Q: The target is a DUF3127 domain-containing protein from Bacteroidota.

Target sequence: MDIAGKIIQILPEVGGQSAKGPWKKQEFIIETQEQFPKKVCLSNWNDKVVLTQAMIGSDVQASINLESREYNGRWYTEIRVWKMESMASGSSSSQQMPPPPTDIPPLSEETDLDDMPF

Starting nanobody, numbered sequentially: QVQLVESGGGLVQAGGSLRLSCAASGSFGFIYVTGWYRQAPGKQRELVATIDYRGYADYADSVKGRFTISRDNAKNTVYLQMNSLKPEDTAVYYCRHIALLDDDPDDYWGQGTQVTVSS

A model of the two together, with the target as the first chain:
């Protein structure tokens, strides 16, 4: 499962020693490139992907696994990244919204070209 | 193995305050949830408060507005600030850590600390 967005924040790394060996986890926030942008918190376990402060502002495509677990009647969802690629400047995502059945956008619909007057 | 040590219990007058601490040491995975539970003599153990790894807290109705749970990740310690204490808050207080590394959840309990609230 894939998600695309701009890295807007990288959270502090946490780590420790378990009976299974050392571990670390670092969360980061991406913002989706939708009409109403969404913020999504992803987790990077044991440096599964490269994550550096210089990547803030970069557009990325992340391959993720979703899992939720219940504790005391509350569900905790984790979004684990296992692959991440930088998206080149000017490349559009291959995500295509289903077209509205009859909706012709007036002046505010953006394309990759700047041809709409304001 | 993880070792959980509760501290900060004691005798206090009604209306007073106590701050409980739960310090974790030893080998443990990532702690997803920490809970404070209490058990009065002859009663079942009940949930008092939880805090998850993102800092979201939840409380039993009987303690909302009086108790605050917090954590210090640098010290691997979770706190329960108990204000406006009542005699019915008298119990042994236990902390519980729920850790997860891969698909093997670990469930750890402390030994307990006594809180006694006199009227």

A: All structures and binding changes here are computed, not measured.

Q: What do the binder mutations F30Y, R54Y and Y56F do? F30 rests against target V14, W23, K25 and W45, R54 forms a salt bridge with target E27, and Y56 grazes target R74.

A: Predicted binding is reduced. The variant has no reliable placement on the target, so its contacts cannot explain why.

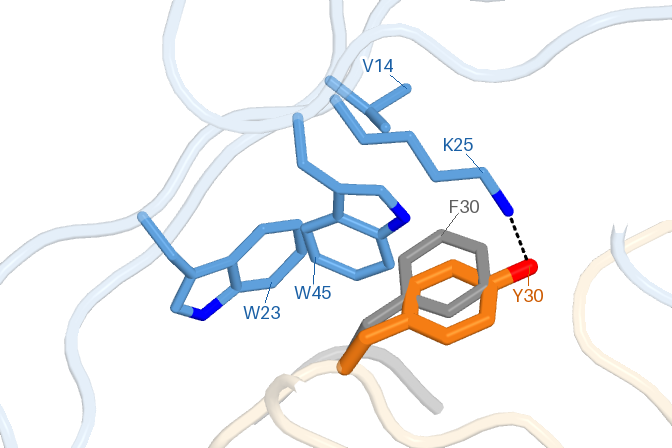
F30Y beside target V14, W23, K25 and W45, with the old side chain gray, the new orange and target residues blue. Only one of the repeated predictions is pictured each time, with dashes for its possible hydrogen bonds; the description keeps to bonds found in a majority of the models.

Q: What about F30Y with G26P, where G26 brushes target Q17?

A: This underperforms the start in silico, again without a trustworthy pose. Both variants share F30Y, so a hydroxyl may suit that largely hydrophobic patch poorly, though the mutation is never tested alone.

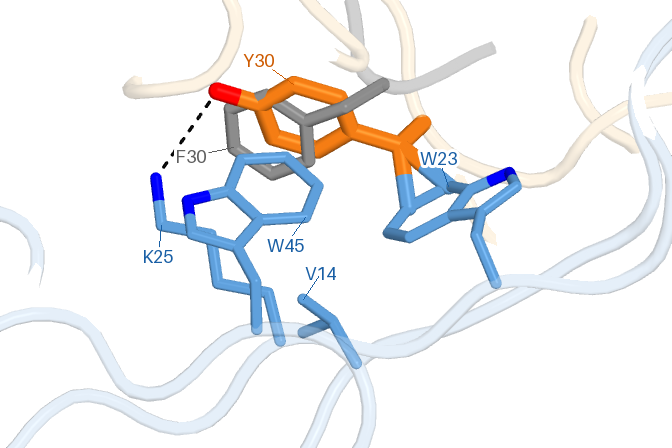
F30Y with target V14, W23, K25 and W45.

Q: Next come L100D and D103N. L100 lies against target R69, while D103 pairs with that arginine close to the target's acidic E67.

A: Predicted binding is essentially unchanged, so the start stays. D100 forms salt bridges with target R69 and R80 but sits near target E78, and N103 hydrogen-bonds to R80. Attraction and repulsion may roughly cancel.

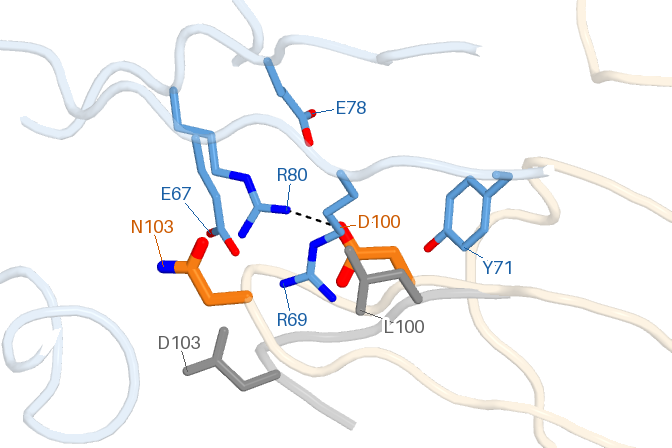
L100D and D103N among target E67, R69, E78 and R80.

Q: And L101D with P105Y? L101 touches target K20 and W23, and P105 makes no lasting contact.

A: The pair is predicted to improve binding and becomes the working design. D101 hydrogen-bonds to target S18 and, through a backbone contact, to K20, while Y105 lies against target R69. Polar anchoring of the target loop and added ring contact could both help.

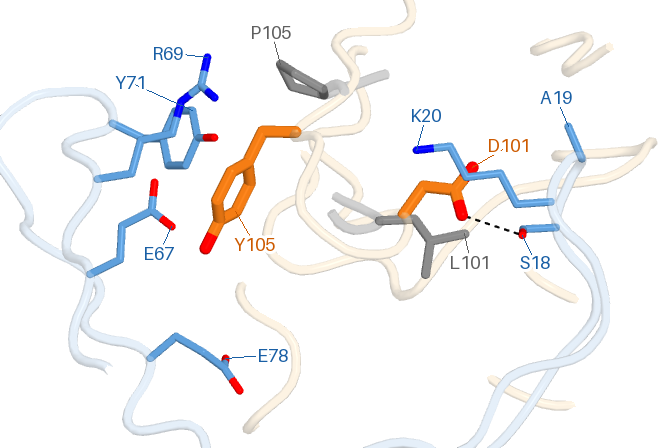
L101D and P105Y with target S18, K20 and R69.

Q: How do Y32I, A57Y and I98V fare? Y32 contacts target Y76 and hydrogen-bonds to E78, A57 has no steady partner, and I98 meets target Y71.

A: They rank better and are carried forward. I32 and V98 keep the tyrosine contacts, Y57 skims target R74, and binder D52 gains a hydrogen bond to Y76. Smaller side chains may let the binder settle against the target's rings, although other contacts are lost.

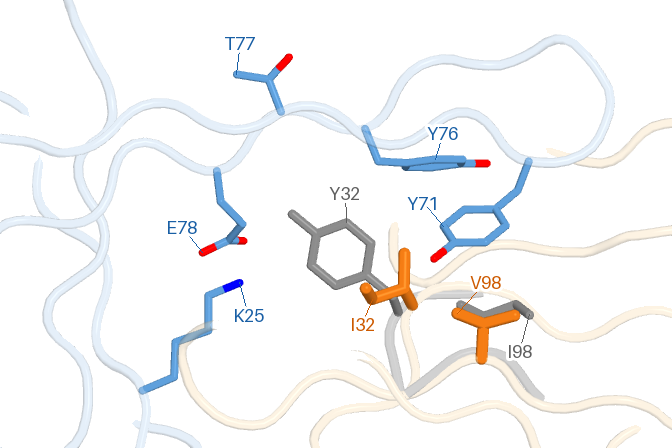
Y32I and I98V near target Y71, Y76 and E78.

Q: What follows from F28I, Y56R and L100N? The F28 backbone hydrogen-bonds to target Q17 and W23, Y56 leans on target R74, and L100 touches target W45 and E78.

A: This is a better predicted binder and the new working design. I28 keeps the backbone bonds, and N100 adds a hydrogen bond to E78, plausibly suiting that acid better than leucine. Binder R54 and D102 gain salt bridges to target E27 and R80, perhaps offsetting the like charges of R56 and R74.

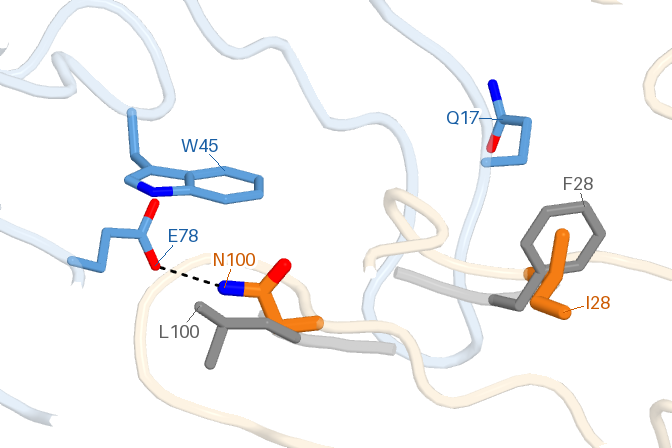
F28I and L100N with target Q17, W45 and E78, the old binder overlaid on the new pose.

Q: Then R56W, D103Q and D104Y? R56 adjoins target R74, D103 grazes target E67 and R80, and D104 pairs with target K20.

A: The variant ranks about the same and is not kept. W56 and Y104 lie against R74 and K20, while Q103 stays peripheral. Removing the repulsion may balance the loss of three salt bridges, from binder positions 54, 58 and 104.

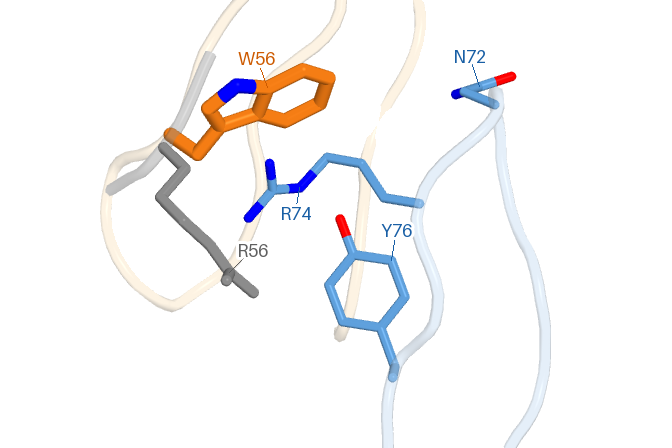
R56W beside target R74.

Q: What about V33Q and D102E? V33 contacts target Y71 and Y76, and D102 rests on target W45 while pairing with K48 and R80.

A: Predicted binding is improved, and both join the working design. Q33 hydrogen-bonds to target N72, Y76 and the backbone of Y71, which valine's side chain cannot do. E102 keeps W45 and K48 but loses R80. The amide's bonds are the likelier source of the gain, though neither mutation is isolated.

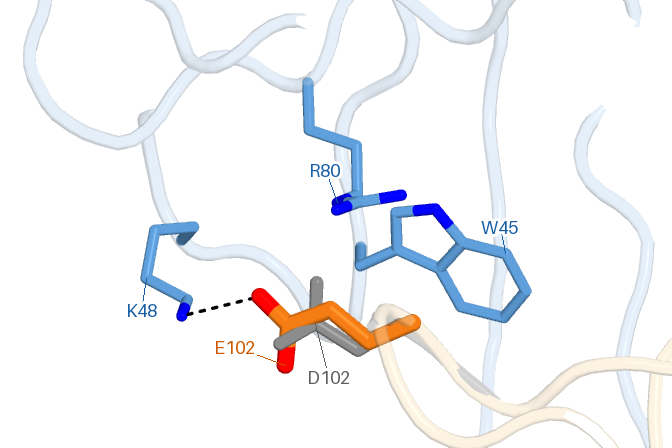
D102E with target W45, K48 and R80.

Q: And S27Y, F30L and R96L? S27 touches target Q17 and S18, F30 sits on target V14, W23 and K25, and R96 brushes target N72.

A: This ranks far worse, and no dependable pose emerges. Losing the F30 ring or crowding the target loop could matter, but there are no contacts to check.

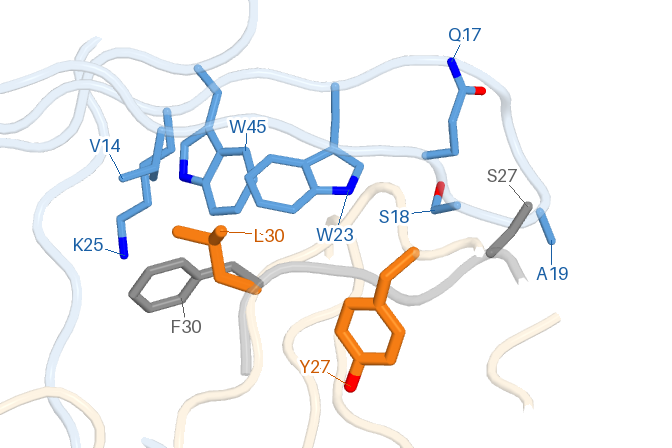
F30L and S27Y near target V14, Q17, S18 and W23, the variant overlaid on the earlier design's pose.

Q: How about R54Y and Y105D? R54 pairs with target E27, while Y105 covers target E67 and R69 and hydrogen-bonds to R80.

A: Predicted binding is sharply reduced. Y54 loses the salt bridge and only skims target Y76. D105 pairs with R69 and hydrogen-bonds to target Y71 but leaves E67 and R80, suggesting that a charge cannot replace tyrosine's reach.

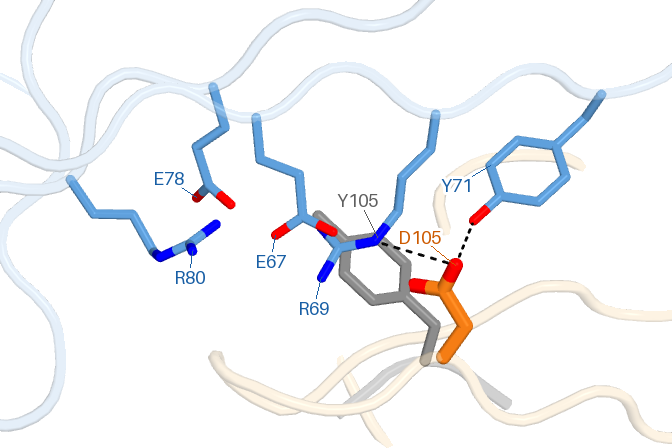
Y105D among target E67, R69, Y71 and R80.

Q: What do I28L, G29S and I32P do? I28 makes backbone bonds to target Q17 and W23, G29 grazes those and S18, and I32 contacts target Y71 and Y76.

A: They are predicted to impair binding severely, leaving no credible pose. Replacing glycine and adding proline both restrict the backbone and might distort CDR1, but that is conjecture.

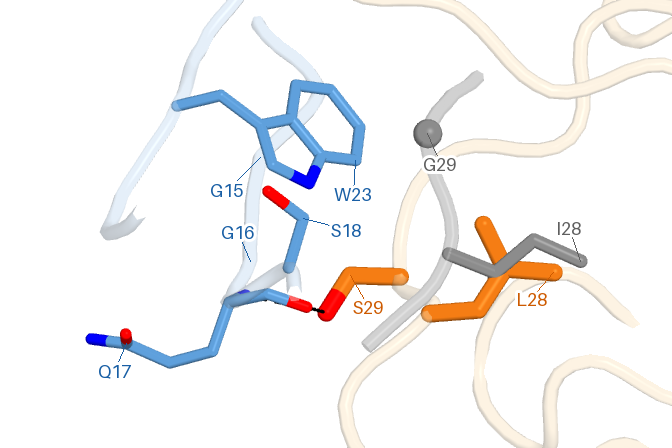
I28L and G29S beside target Q17, S18 and W23.

Q: Next are D58E, D103I and Y105E. D58 pairs with target R74, D103 skims target K20, E67 and R80, and Y105 spans target E67, R69 and R80.

A: The result is a much poorer predicted binder. E58 keeps its salt bridge, and I103 makes little contact. E105 reaches target R69 and Y71 but not R80, while binder N100 and D101 lose contacts, hinting that the tyrosine helps position CDR3.

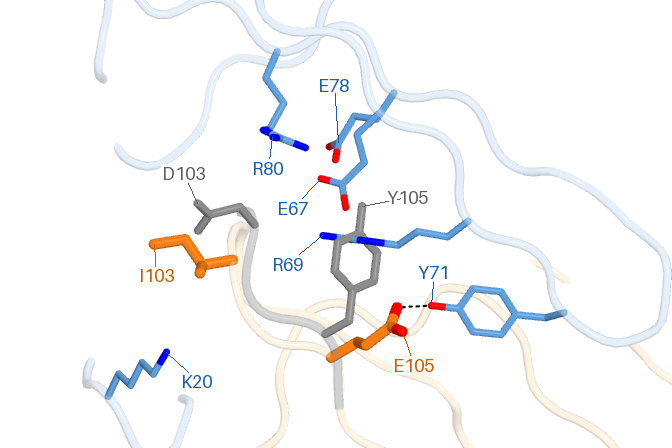
Y105E and D103I with target K20, E67, R69, Y71 and R80.

Q: And F30W, R56Y and Y105F? F30 touches target V14, W23 and K25, R56 adjoins target R74, and Y105 hydrogen-bonds to target R80.

A: The variant underperforms by a wide margin in silico. W30 loses K25, Y56 stays against R74, and binder D101 leaves target S18. F105 makes broad contact but lacks the bond to R80, so the hydroxyl may matter, though W30 could equally be responsible.

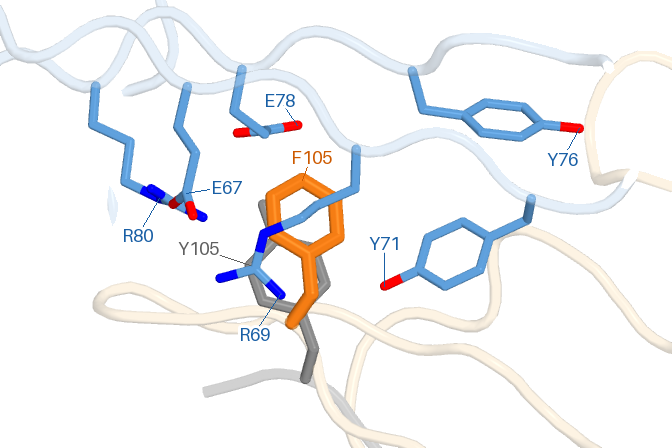
Y105F among target E67, R69, Y71, E78 and R80.

Q: What about I32Y and E102I? I32 lies against target Y71 and Y76, and E102 rests on target W45 while pairing with K48.

A: Predicted binding drops steeply. Y32 hydrogen-bonds to target K25 and E78 but leaves Y71. I102 keeps W45 without the salt bridge, and binder Y105 loses target E67 and R80. The new bonds apparently do not make up for these losses.

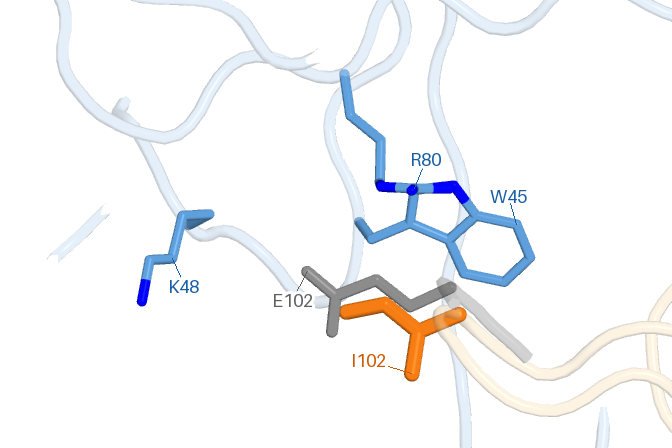
E102I with target W45, K48 and R80.

Q: How do R96Y and V98K compare? R96 brushes target N72, and V98 touches target Y71.

A: They leave predicted binding about level and are not adopted. Y96 hydrogen-bonds to N72 as binder T50 loses contact with it, possibly an even trade. K98 still meets Y71, perhaps through its hydrocarbon stem.

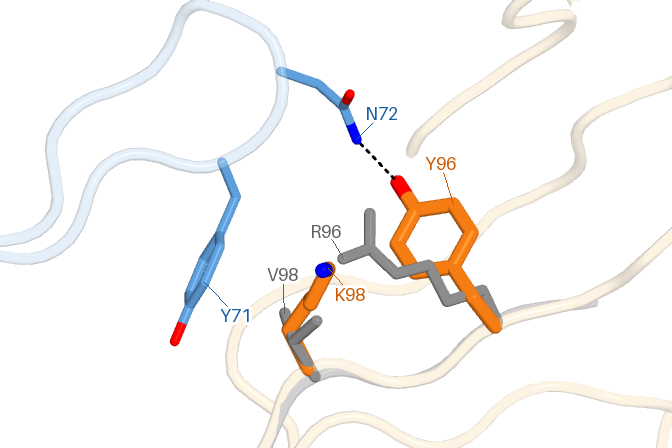
V98K and R96Y beside target Y71 and N72.

Q: And I28H, T50S and Y105K? I28 has backbone bonds to target Q17 and W23, T50 touches target N72, and Y105 spans target E67, R69 and R80.

A: Together they rank far worse. H28 preserves the backbone bonds, S50 loses its contact, and K105 retains only R69. Like the other replacements for Y105, lysine misses R80, which may contribute.

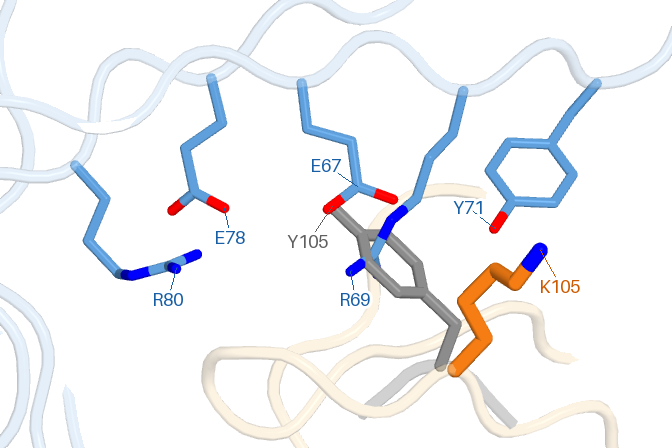
Y105K among target E67, R69 and R80.

Q: What happens with S27T and D101G? S27 touches target Q17 and S18, while D101 hydrogen-bonds to S18 and lies against target K20 and W23.

A: Predicted binding is greatly reduced. T27 shifts to target G16 and Q17, and G101 only grazes target W45. Both lose S18, and binder Y105 loses its bond to target R80, so the hold on the target loop probably supports the wider interface.

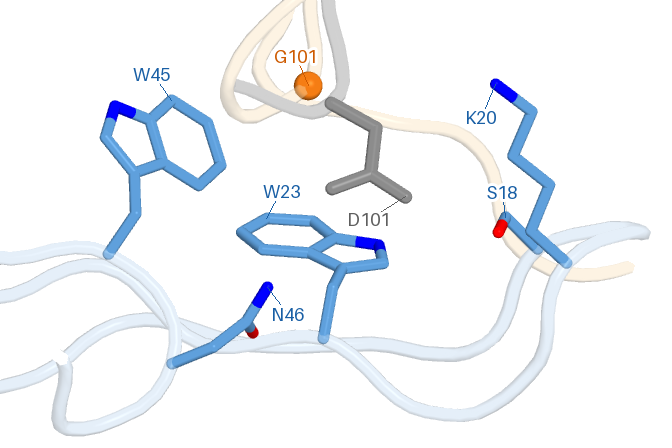
D101G with target S18, K20, W23 and W45.

Q: Which design is best overall?

A: The working design completed by V33Q and D102E, which also carries F28I, Y32I, Y56R, A57Y, I98V, L100N, L101D and P105Y. It far outperforms the start in silico, with a confidently predicted interface.

Final sequence: QVQLVESGGGLVQAGGSLRLSCAASGSIGFIIQTGWYRQAPGKQRELVATIDYRGRYDYADSVKGRFTISRDNAKNTVYLQMNSLKPEDTAVYYCRHVANDEDDYDDYWGQGTQVTVSS

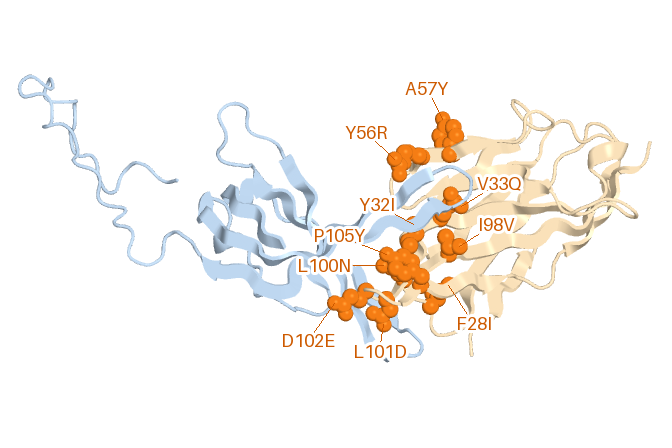
The final complex, with the target pale blue, the binder pale orange and side chains that differ from the start as orange spheres.

Q: What does this target want from a binder?

A: In CDR1, the predictions favor backbone bonds from position 28 to target Q17 and W23, and phenylalanine at 30 against target V14 and W23. They also favor a compact hydrophobic residue at 32 and a hydrogen-bonding glutamine at 33, facing target Y71 and Y76.

In CDR3, they favor asparagine at 100 for target E78, aspartate at 101 for the target's S18 loop, an acid at 102 for target K48, and tyrosine at 105 reaching target R69 and R80. Binder positions 56, 96, 98, 103 and 104 appear more tolerant.

Because mutations always come in groups, these assignments are inferences. The predictions argue against replacing binder F30 or Y105, removing the acids at 101 and 102, putting proline in CDR1, or trading broad contact for an extra salt bridge.